The target is a gamma-glutamylcyclotransferase AIG2-like domain-containing protein from Moraxellaceae.

Target sequence: MHTPNALFVYGTLAPNRPNHHIMTPIAGGEWVSAYAFGELLPNGFGASLGYPALIPADDGQKVQGFIFTSDELADHWDRLDDFEGVGYDRVIITAYLQTGESVTAYVYALADKDIKRFRQV

Starting binder sequence: ITEEDRRIEKALQQILPAEDIQKIKEKAARFVKRVEGIDVSPSEIAVIAIVKEPDGRYAVAIKWVHNGREYTNHFYWNNDKLKASNPP

The two are predicted to dock like this:
């Protein structure tokens, strides 16, 4: 039984995106194109500010992104959790390589307490 | 941090008092040091957006500049507490 040393990234942490610098201190990292299934809501943080957030769902739509892997992630989860903050929960999902091969990874998903608010609107 | 950034922040005082905006910048500077490892002073931070959420919290965006590059961070502000909520 292992916690994954992998993060599925669908937004600003990705290469060439505004918050990528948060990932660069993590040594030995590899980035591979990937996808996961879910719903990508357009307003995950403060609706008028317009940042998407993922709700993972096996029966959802394909969401493009990356899998970041590193043995060093264990030393950085606390910092990453602090960066993402209260609007997002780190949860385990199945992500997929472009070949269709599955990979168990963490993802920062819309915090459970906020899902009901967005679904009611 | 540009003069336009300062003008926008000044206008945001219509939403939150100047005292709150200053506290946000002070707390944000500590967050940036802790999480991003970069020393920025509150005077080098601008609050660029504030939106009151239906749940009563304020969604806040800040901008700061380091080595010629602009950075943005996102928070909720409520009861003198600043809690990060940066998009992944």
């Amino acid at each position: 039984m292992h916690t994954p040393n992998a993060l599925f990234v669908y937004g600003t942490l990705a290469p060439n995106r505004p918050n990528h610098h948060i990932m660069t201190p993590i040594a030995g990292g590899e980035w591979v194109s990937a996808y996961a299934f879910g719903e990508l809501l357009p307003n995950g943080f403060g609706a008028s500010l317009g940042y998407p957030a993922l709700i993972p769902a096996d029966d959802g739509q394909k969401v493009q992104g990356f899998i970041f892997t590193s043995d060093e992630l264990a030393d950085h989860w606390d910092r990453l959790d602090d960066f993402e903050g209260v609007g997002y929960d780190r949860v385990i999902i199945t992500a997929y390589l472009q070949t269709g091969e599955s990979v168990t990874a963490y993802v920062y998903a819309l915090a459970d307490k906020d899902i009901k608010r967005f679904r009611q609107v | 941090i540009t003069e336009e950034d300062r003008r926008i922040e000044k206008a945001l005082q219509q939403i939150l008092p100047a005292e709150d905006i200053q506290k946000i910048k002070e707390k944000a500077a500590r967050f940036v040091k802790r999480v991003e490892g970069i020393d920025v002073s509150p005077s080098e931070i601008a609050v660029i957006a504030i939106v009151k959420e239906p749940d009563g919290r304020y969604a806040v965006a800040i901008k700061w500049v380091h080595n010629g590059r602009e950075y943005t961070n996102h928070f909720y502000w409520n009861n003198d507490k600043l809690k990060a909520s940066n998009p992944p």

All structures and binding outcomes described here are predictions from modeled target–binder complexes, not measurements.

## Variant 1

The starting binder, which is the initial reference, receives p.Arg34Val/p.Tyr71Ile/p.Pro88Met. Arg34, in helix 2, grazes target Asp82, and Tyr71, in strand 3, rests against target His21. The C-terminal Pro88 nestles among target Tyr10, Glu84, Tyr88 and Tyr108, with backbone hydrogen bonds to target Gly11, Thr12 and Leu13.

Against the target, these mutations make for a far worse predicted binder. The variant cannot be docked reliably, so its contacts are unknown and no single mutation can be blamed.

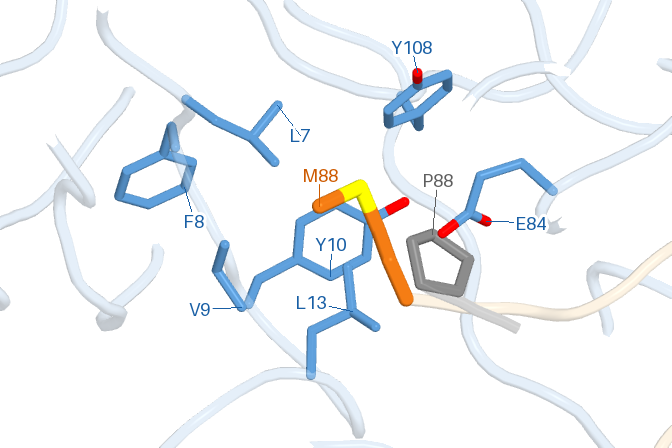
Close-up of p.Pro88Met with target Tyr10, Leu13, Glu84 and Tyr108, showing the old side chain in gray, the new one in orange and target residues in blue. The close-ups each come from a single predicted structure, whose polar contacts are dashed; a bond that most other predictions lack is treated as absent in the text.

## Variant 2

In p.Glu53Ala/p.His74Tyr/p.Pro88Ser, the terminal proline changes along with two strand residues. Binder Glu53 forms a salt bridge with target Arg117, while His74 lies against target Phe45, Leu49 and Tyr51.

The predicted effect on binding is strongly detrimental. Tyr74 keeps the histidine's partners, but Ala53 loses the salt bridge, and Ser88 no longer engages target Tyr88 or Tyr108. Either loss could contribute.

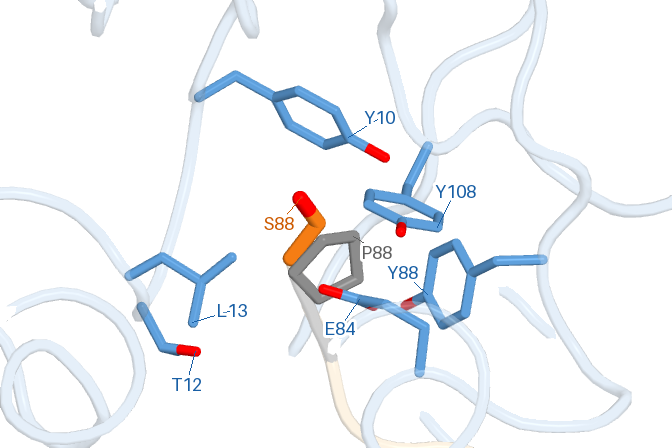
Close-up of p.Pro88Ser with target Tyr10, Thr12, Leu13, Glu84, Tyr88 and Tyr108.

## Variant 3

The mutation p.Ala84Gly removes a methyl group from strand 4, where the binder's backbone hydrogen-bonds to that of target Val86.

When it is modeled, the complex is destabilized. The backbone bond survives, and elsewhere new hydrogen bonds appear while binder Arg57 loses its salt bridge to target Asp114. These shifts offer no clear explanation, although glycine's flexibility may make the strand costlier to hold in place.

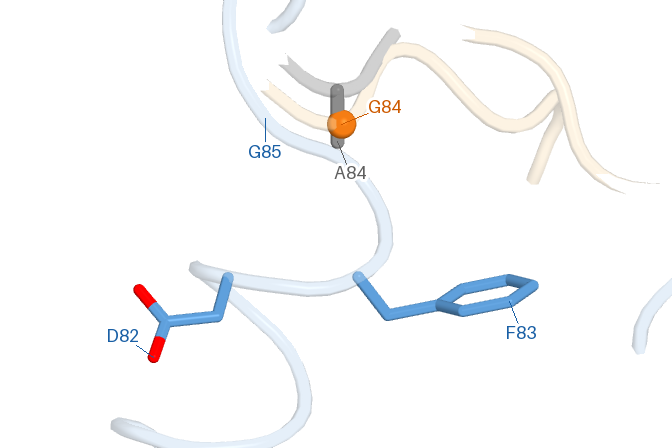
Close-up of p.Ala84Gly with target Asp82, Phe83 and Gly85.

## Variant 4

The mutation p.His74Phe replaces the strand 3 imidazole that lies against target Phe45, Leu49 and Tyr51.

In terms of predicted binding, it is neither a gain nor a loss relative to the reference, and it is not retained. Phe74 meets the same residues, suggesting that this largely nonpolar patch accepts a ring with or without nitrogens.

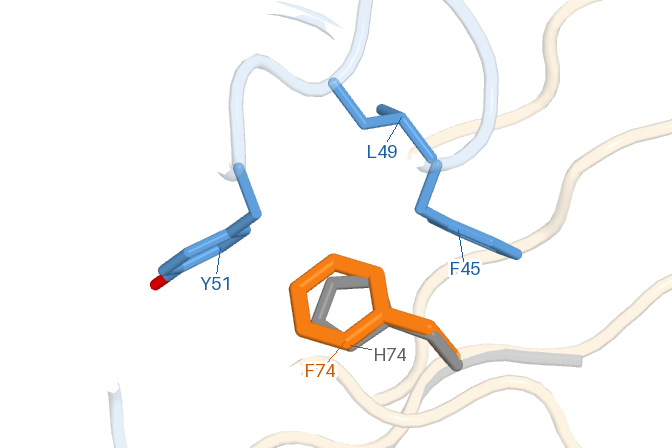
Close-up of p.His74Phe with target Phe45, Leu49 and Tyr51.

## Variant 5

In the binder's C-terminal loop, p.Ser85Asn alters a residue that touches target Phe45.

Against the target, this makes for an essentially unchanged predicted binder, and the reference stands. Asn85 leaves that phenylalanine and only skims target Glu84, Gly85, Gly87 and Tyr88, so the serine's contact probably contributes little.

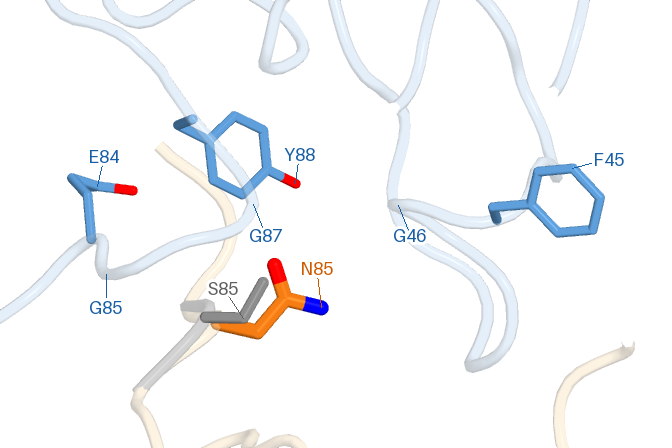
Close-up of p.Ser85Asn with target Phe45, Glu84, Gly85, Gly87 and Tyr88.

## Variant 6

The single mutation p.Pro88Gln replaces the terminal ring held among target Tyr10, Glu84, Tyr88 and Tyr108.

Its predicted effect on binding is severely detrimental. Gln88 reaches target Val9 and hydrogen-bonds to the backbone of target Phe8 and Tyr10, but gives up target Tyr88 and the backbone bonds to target Gly11 and Leu13. Binder Pro87 also loses its packing against target Thr12. The pocket appears to prefer a compact, rigid ring to extra polar bonds, consistent with the methionine and serine variants.

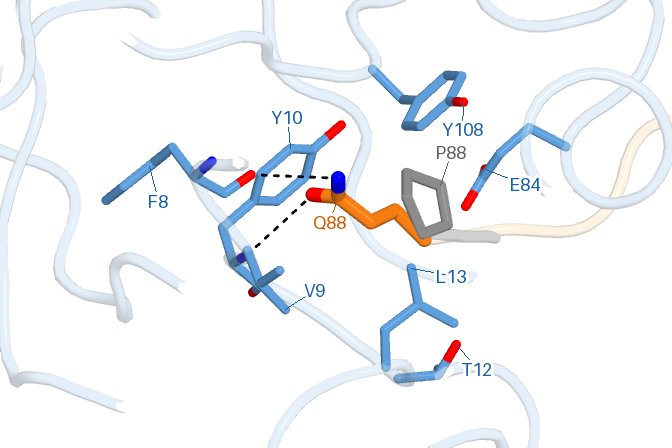
Close-up of p.Pro88Gln with target Phe8, Val9, Tyr10, Thr12, Leu13, Glu84 and Tyr108.

## Variant 7

The combination p.Ala49Gly/p.Arg57Leu/p.Tyr71Ile spans the binder's sheet. Ala49 brushes target Leu49, and Tyr71 rests against target His21. Arg57 pairs with target Asp114 but also sits near the like charges of target Lys113 and Arg117.

When these mutations are modeled, the complex is destabilized. Gly49 and Leu57 make no lasting contact, Ile71 scarcely reaches target His21, and binder Arg69 loses its hydrogen bond to the backbone of target Pro18. Any relief from charge repulsion seems outweighed by the combined losses.

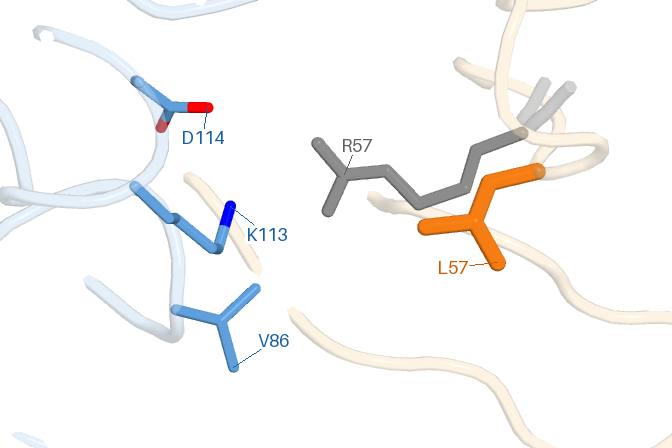
Close-up of p.Arg57Leu with target Val86, Lys113 and Asp114.

## Variant 8

In p.Val35Met/p.Arg57His/p.Pro87Val, the same arginine changes along with two nonpolar residues. Binder Val35, in helix 2, leans on target Phe83. Pro87 fits against target Thr12 and Tyr51, and its backbone hydrogen-bonds to that threonine.

In terms of predicted binding, this is a large step backward from the reference. No dependable binding mode emerges. Losing the proline could loosen the binder's tail, but the mutations cannot be separated.

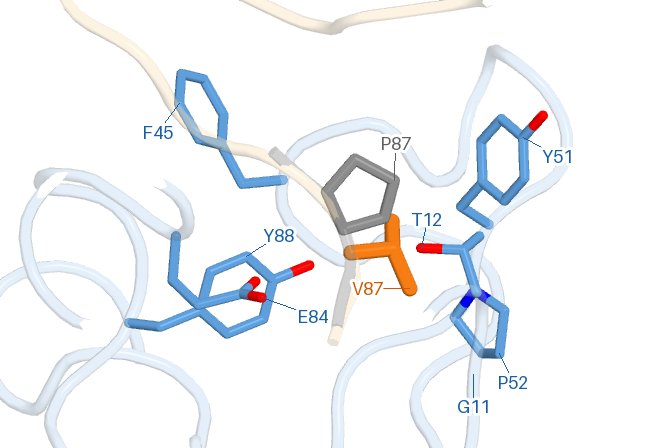
Close-up of p.Pro87Val with target Thr12, Phe45, Tyr51 and Glu84.

## Variant 9

The mutation p.Trp64Tyr puts a smaller aromatic residue in strand 2, at a position with no persistent target contact.

Against the target, it makes for a better predicted binder, which becomes the reference. Tyr64 also stays clear of the target. Binder Phe31 gains contact with target Asp82, while binder Arg57, Arg69 and Ser85 lose their interactions with target Asp114, Pro18 and Phe45, respectively. The contacts do not explain the gain, which may arise within the binder's own fold.

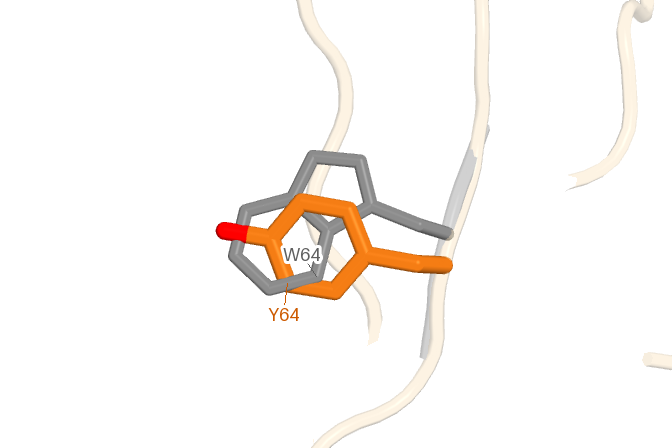
Close-up of p.Trp64Tyr, with no target residue near enough to be drawn.

## Variant 10

The next mutations are p.Ala61Ile/p.Asn67Gly/p.Thr72Ser. Binder Ala61, in strand 2, and Asn67, in a loop, have no regular target partner, while Thr72 in strand 3 grazes target Asn19.

The predicted effect on binding is favorable, and all three are carried forward. Ile61 now reaches target Phe45 and Leu49, Gly67 and Ser72 add no contacts, and binder Arg69 regains its bond to target Pro18. Covering the hydrophobic patch with a branched aliphatic side chain is a plausible cause, though this mutation is not tested alone.

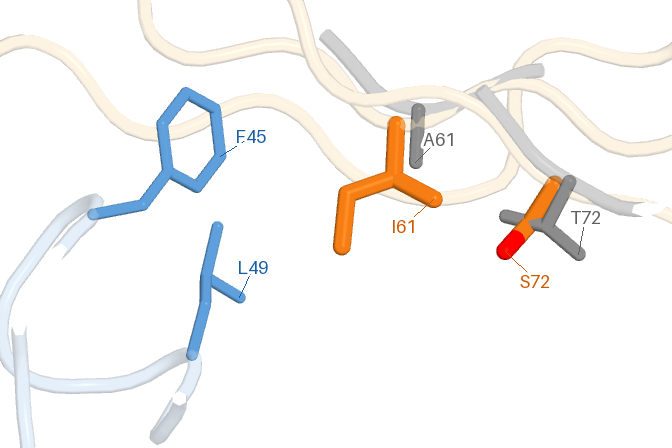
Close-up of p.Ala61Ile/p.Thr72Ser with target Phe45 and Leu49.

## Variant 11

The combination p.Ile61Tyr/p.Phe75Tyr/p.Ala84Leu enlarges three strand residues. Binder Ile61 covers target Phe45 and Leu49, Phe75 skims target Phe45, and Ala84 pairs with the backbone of target Val86.

When it is modeled, the complex is greatly destabilized. Each new residue keeps its predecessor's contacts, yet binder Phe31 parts from target Asp82 and Phe83. Added bulk may displace helix 2, although which mutation would be responsible is unclear.

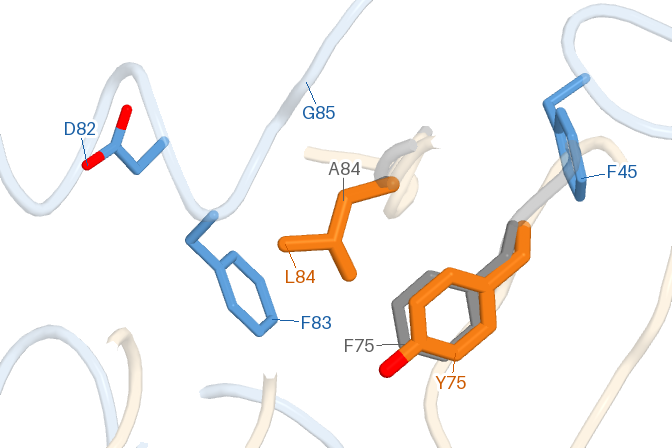
Close-up of p.Phe75Tyr/p.Ala84Leu with target Phe45, Asp82, Phe83 and Gly85.

## Variant 12

The mutation p.Phe31Tyr adds a hydroxyl to the helix 2 ring that rests against target Asp82 and Phe83.

In terms of predicted binding, it falls far behind the reference. Tyr31 hydrogen-bonds to the backbone of those target residues instead of packing against them. Binder Glu36 also loses touch with target Phe83, and binder Asp55 approaches the like charge of target Asp114. Close nonpolar contact here is apparently worth more than the new bonds.

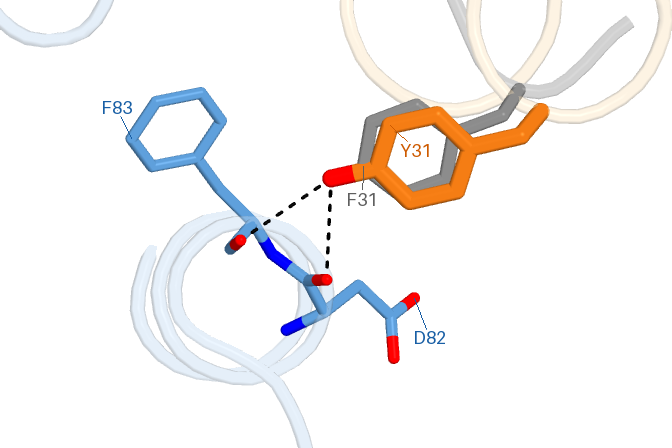
Close-up of p.Phe31Tyr with target Asp82 and Phe83.

## Variant 13

In p.Phe31Asp/p.Glu53Tyr/p.Ala59Phe, that ring changes together with two sheet residues. In the current reference, binder Glu53 lightly touches target Gly46, and Ala59 sits against target Phe45.

Against the target, these mutations make for a much weaker predicted binder, whose placement is too uncertain to assign contacts. Asp31 would put a negative charge beside target Asp82, and Phe59 might crowd target Phe45, but both explanations are conjecture.

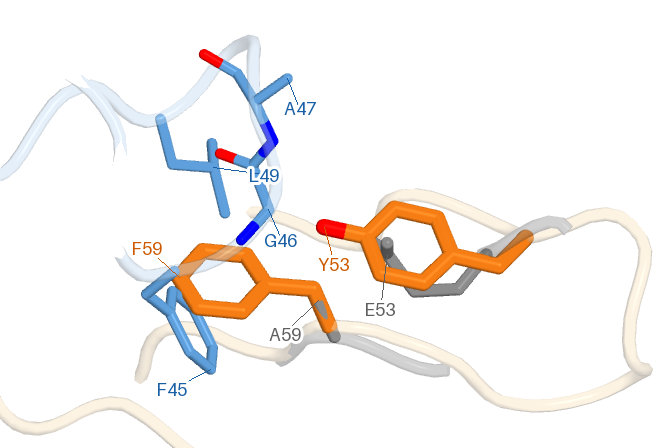
Close-up of p.Glu53Tyr/p.Ala59Phe, laid onto the reference's pose, with target Phe45, Gly46, Ala47 and Leu49.

## Variant 14

This variant carries p.Asp55Ser/p.Ile61Lys/p.Arg69Trp. Binder Asp55, in a loop, forms a salt bridge with target Arg117, Ile61 covers target Phe45 and Leu49, and Arg69 bonds to the backbone of target Pro18.

The predicted effect on binding is detrimental. Ser55 and Trp69 hold no target partner, Lys61 only brushes target Leu49, and binder His74 and Tyr76 both lose target Phe45. A charge probably suits this hydrophobic patch poorly, though the lost polar bonds may also matter.

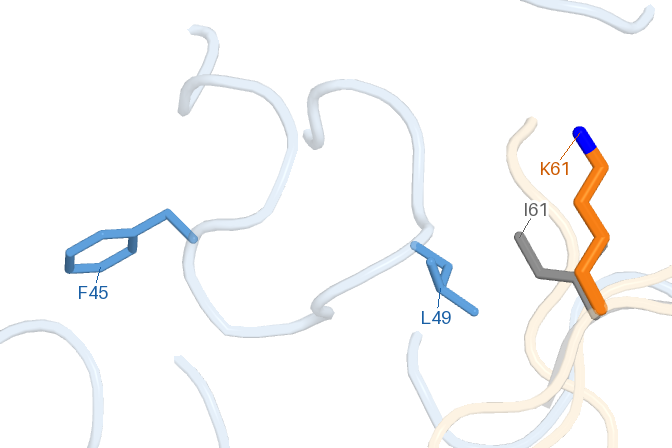
Close-up of p.Ile61Lys with target Phe45 and Leu49.

## Variant 15

The mutations p.Ile1Met/p.Gln14Pro/p.Asn78Gln fall at the binder's N-terminus, in helix 1 and in strand 3. None of the original residues consistently touches the target.

When they are modeled, the complex is stabilized, and this variant becomes the reference. The new residues make no steady contact either. Binder Tyr76 gains a hydrogen bond to target Arg117, and the Pro87 backbone gains one to target Asn19, while binder Val51 and His74 lose target Leu49 and Tyr51, respectively. The benefit seems indirect and cannot be assigned to one mutation.

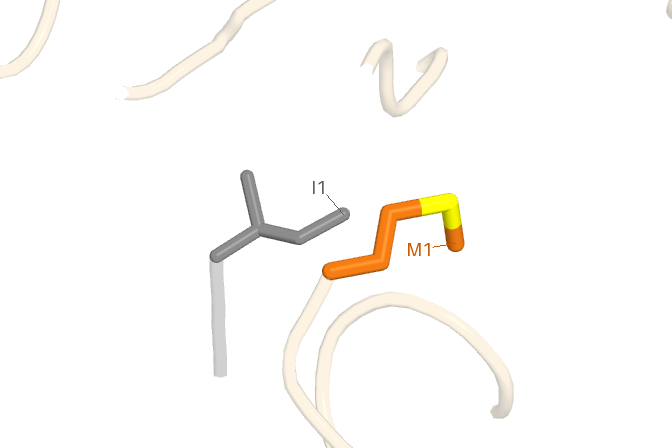
Close-up of p.Ile1Met, with no target residue near enough to be drawn.

## Variant 16

The combination p.Glu36Lys/p.Ile38Val/p.Lys83Phe includes a charge reversal in helix 2. Binder Glu36 hydrogen-bonds to target His21 and contacts target Ile22 and Phe83. Ile38 grazes target His21, and Lys83 lies against target Val86.

In terms of predicted binding, this is a major step backward. Binder Phe83 keeps target Val86, but Val38 loses contact and Lys36 lets go of target Phe83, retaining its other partners. Binder Phe31 and Val35 also leave target Asp82. Helix 2 may be less well seated, a cost that added packing by binder His74 and Ser85 evidently does not offset.

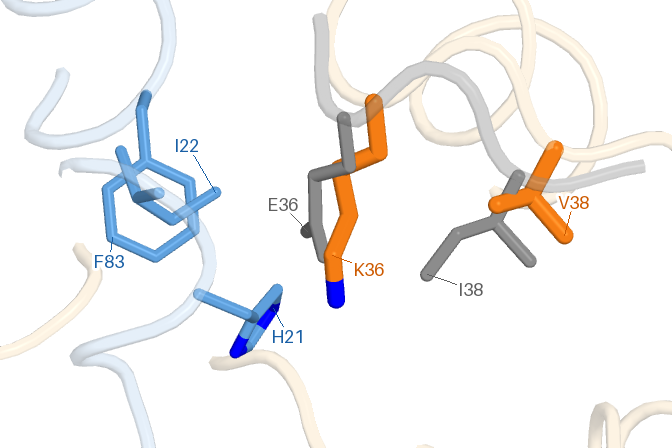
Close-up of p.Glu36Lys/p.Ile38Val with target His21, Ile22 and Phe83.

## Variant 17

The mutation p.His74Tyr is applied alone to a histidine that now contacts only target Phe45.

Against the target, it makes for a binder predicted to be about equal to the reference, and it is not retained. Tyr74 adds target Tyr51, and binder Ser85 engages target Phe45 and Gly87, but binder Val51 and Glu53 lose target Gly46, and Tyr76 loses target Val86. These shifts may cancel. The result also suggests that the other mutations drive the decline of variant 2.

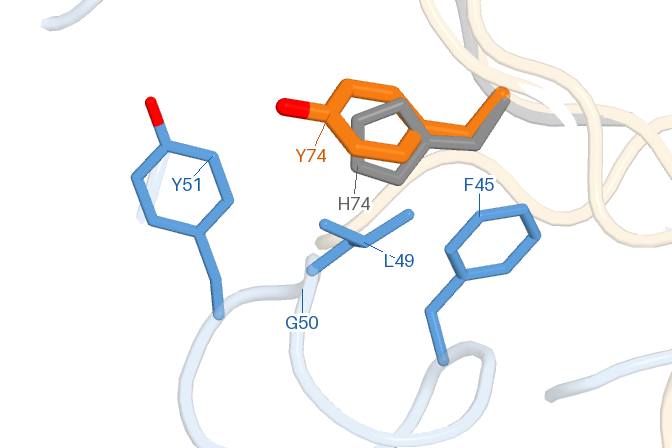
Close-up of p.His74Tyr with target Phe45, Leu49, Gly50 and Tyr51.

## Final design and target preferences

The best design overall is variant 15, which carries p.Ile1Met/p.Gln14Pro/p.Ala61Ile/p.Trp64Tyr/p.Asn67Gly/p.Thr72Ser/p.Asn78Gln. It is predicted to bind far better than the starting binder, with a confidently modeled interface.

Final binder sequence: MTEEDRRIEKALQPILPAEDIQKIKEKAARFVKRVEGIDVSPSEIAVIAIVKEPDGRYAVIIKYVHGGREYSNHFYWQNDKLKASNPP

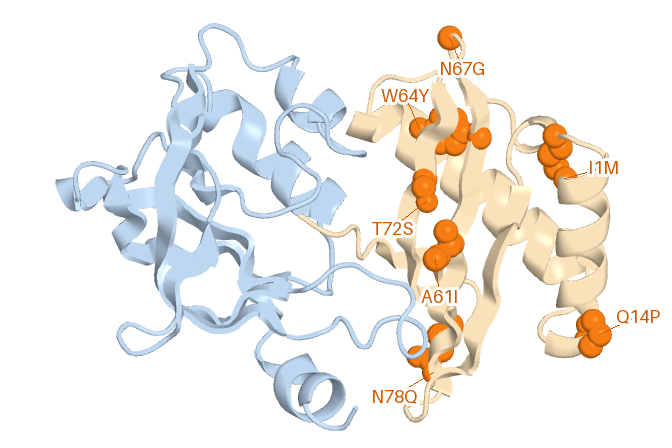
The whole final complex, with the target in pale blue, the binder in pale orange and side chains that differ from the start as orange spheres.

The predictions favor a binder whose tail ends in Pro87 and Pro88, with the last ring among target Tyr10, Glu84, Tyr88 and Tyr108 and the backbone bonded to target Thr12 and Leu13. Just upstream, binder Asn86 bonds to target Phe83 and Glu84, and position 84 pairs with target Val86, where alanine is preferred to glycine.

Two further surfaces favor nonpolar packing. Target Asp82 and Phe83 take binder Phe31 and Val35, flanked by Glu36 at target His21. The patch around target Phe45 and Leu49 is covered by binder Ala59, Ile61, Tyr76 and a ring at position 74, where histidine, phenylalanine and tyrosine perform alike. At the rim, binder Arg34, Glu53 and Arg57 pair with target Asp82, Arg117 and Asp114, respectively, although their individual value is untested. Positions away from the interface, such as binder residue 64, can also improve predicted binding.

The predictions argue most clearly against replacing binder Pro88 or adding a hydroxyl to Phe31, even when new hydrogen bonds result. More tentatively, since the evidence comes from combined mutations, they disfavor lysine or tyrosine at binder position 61, leucine at 84 and charge reversal at 36.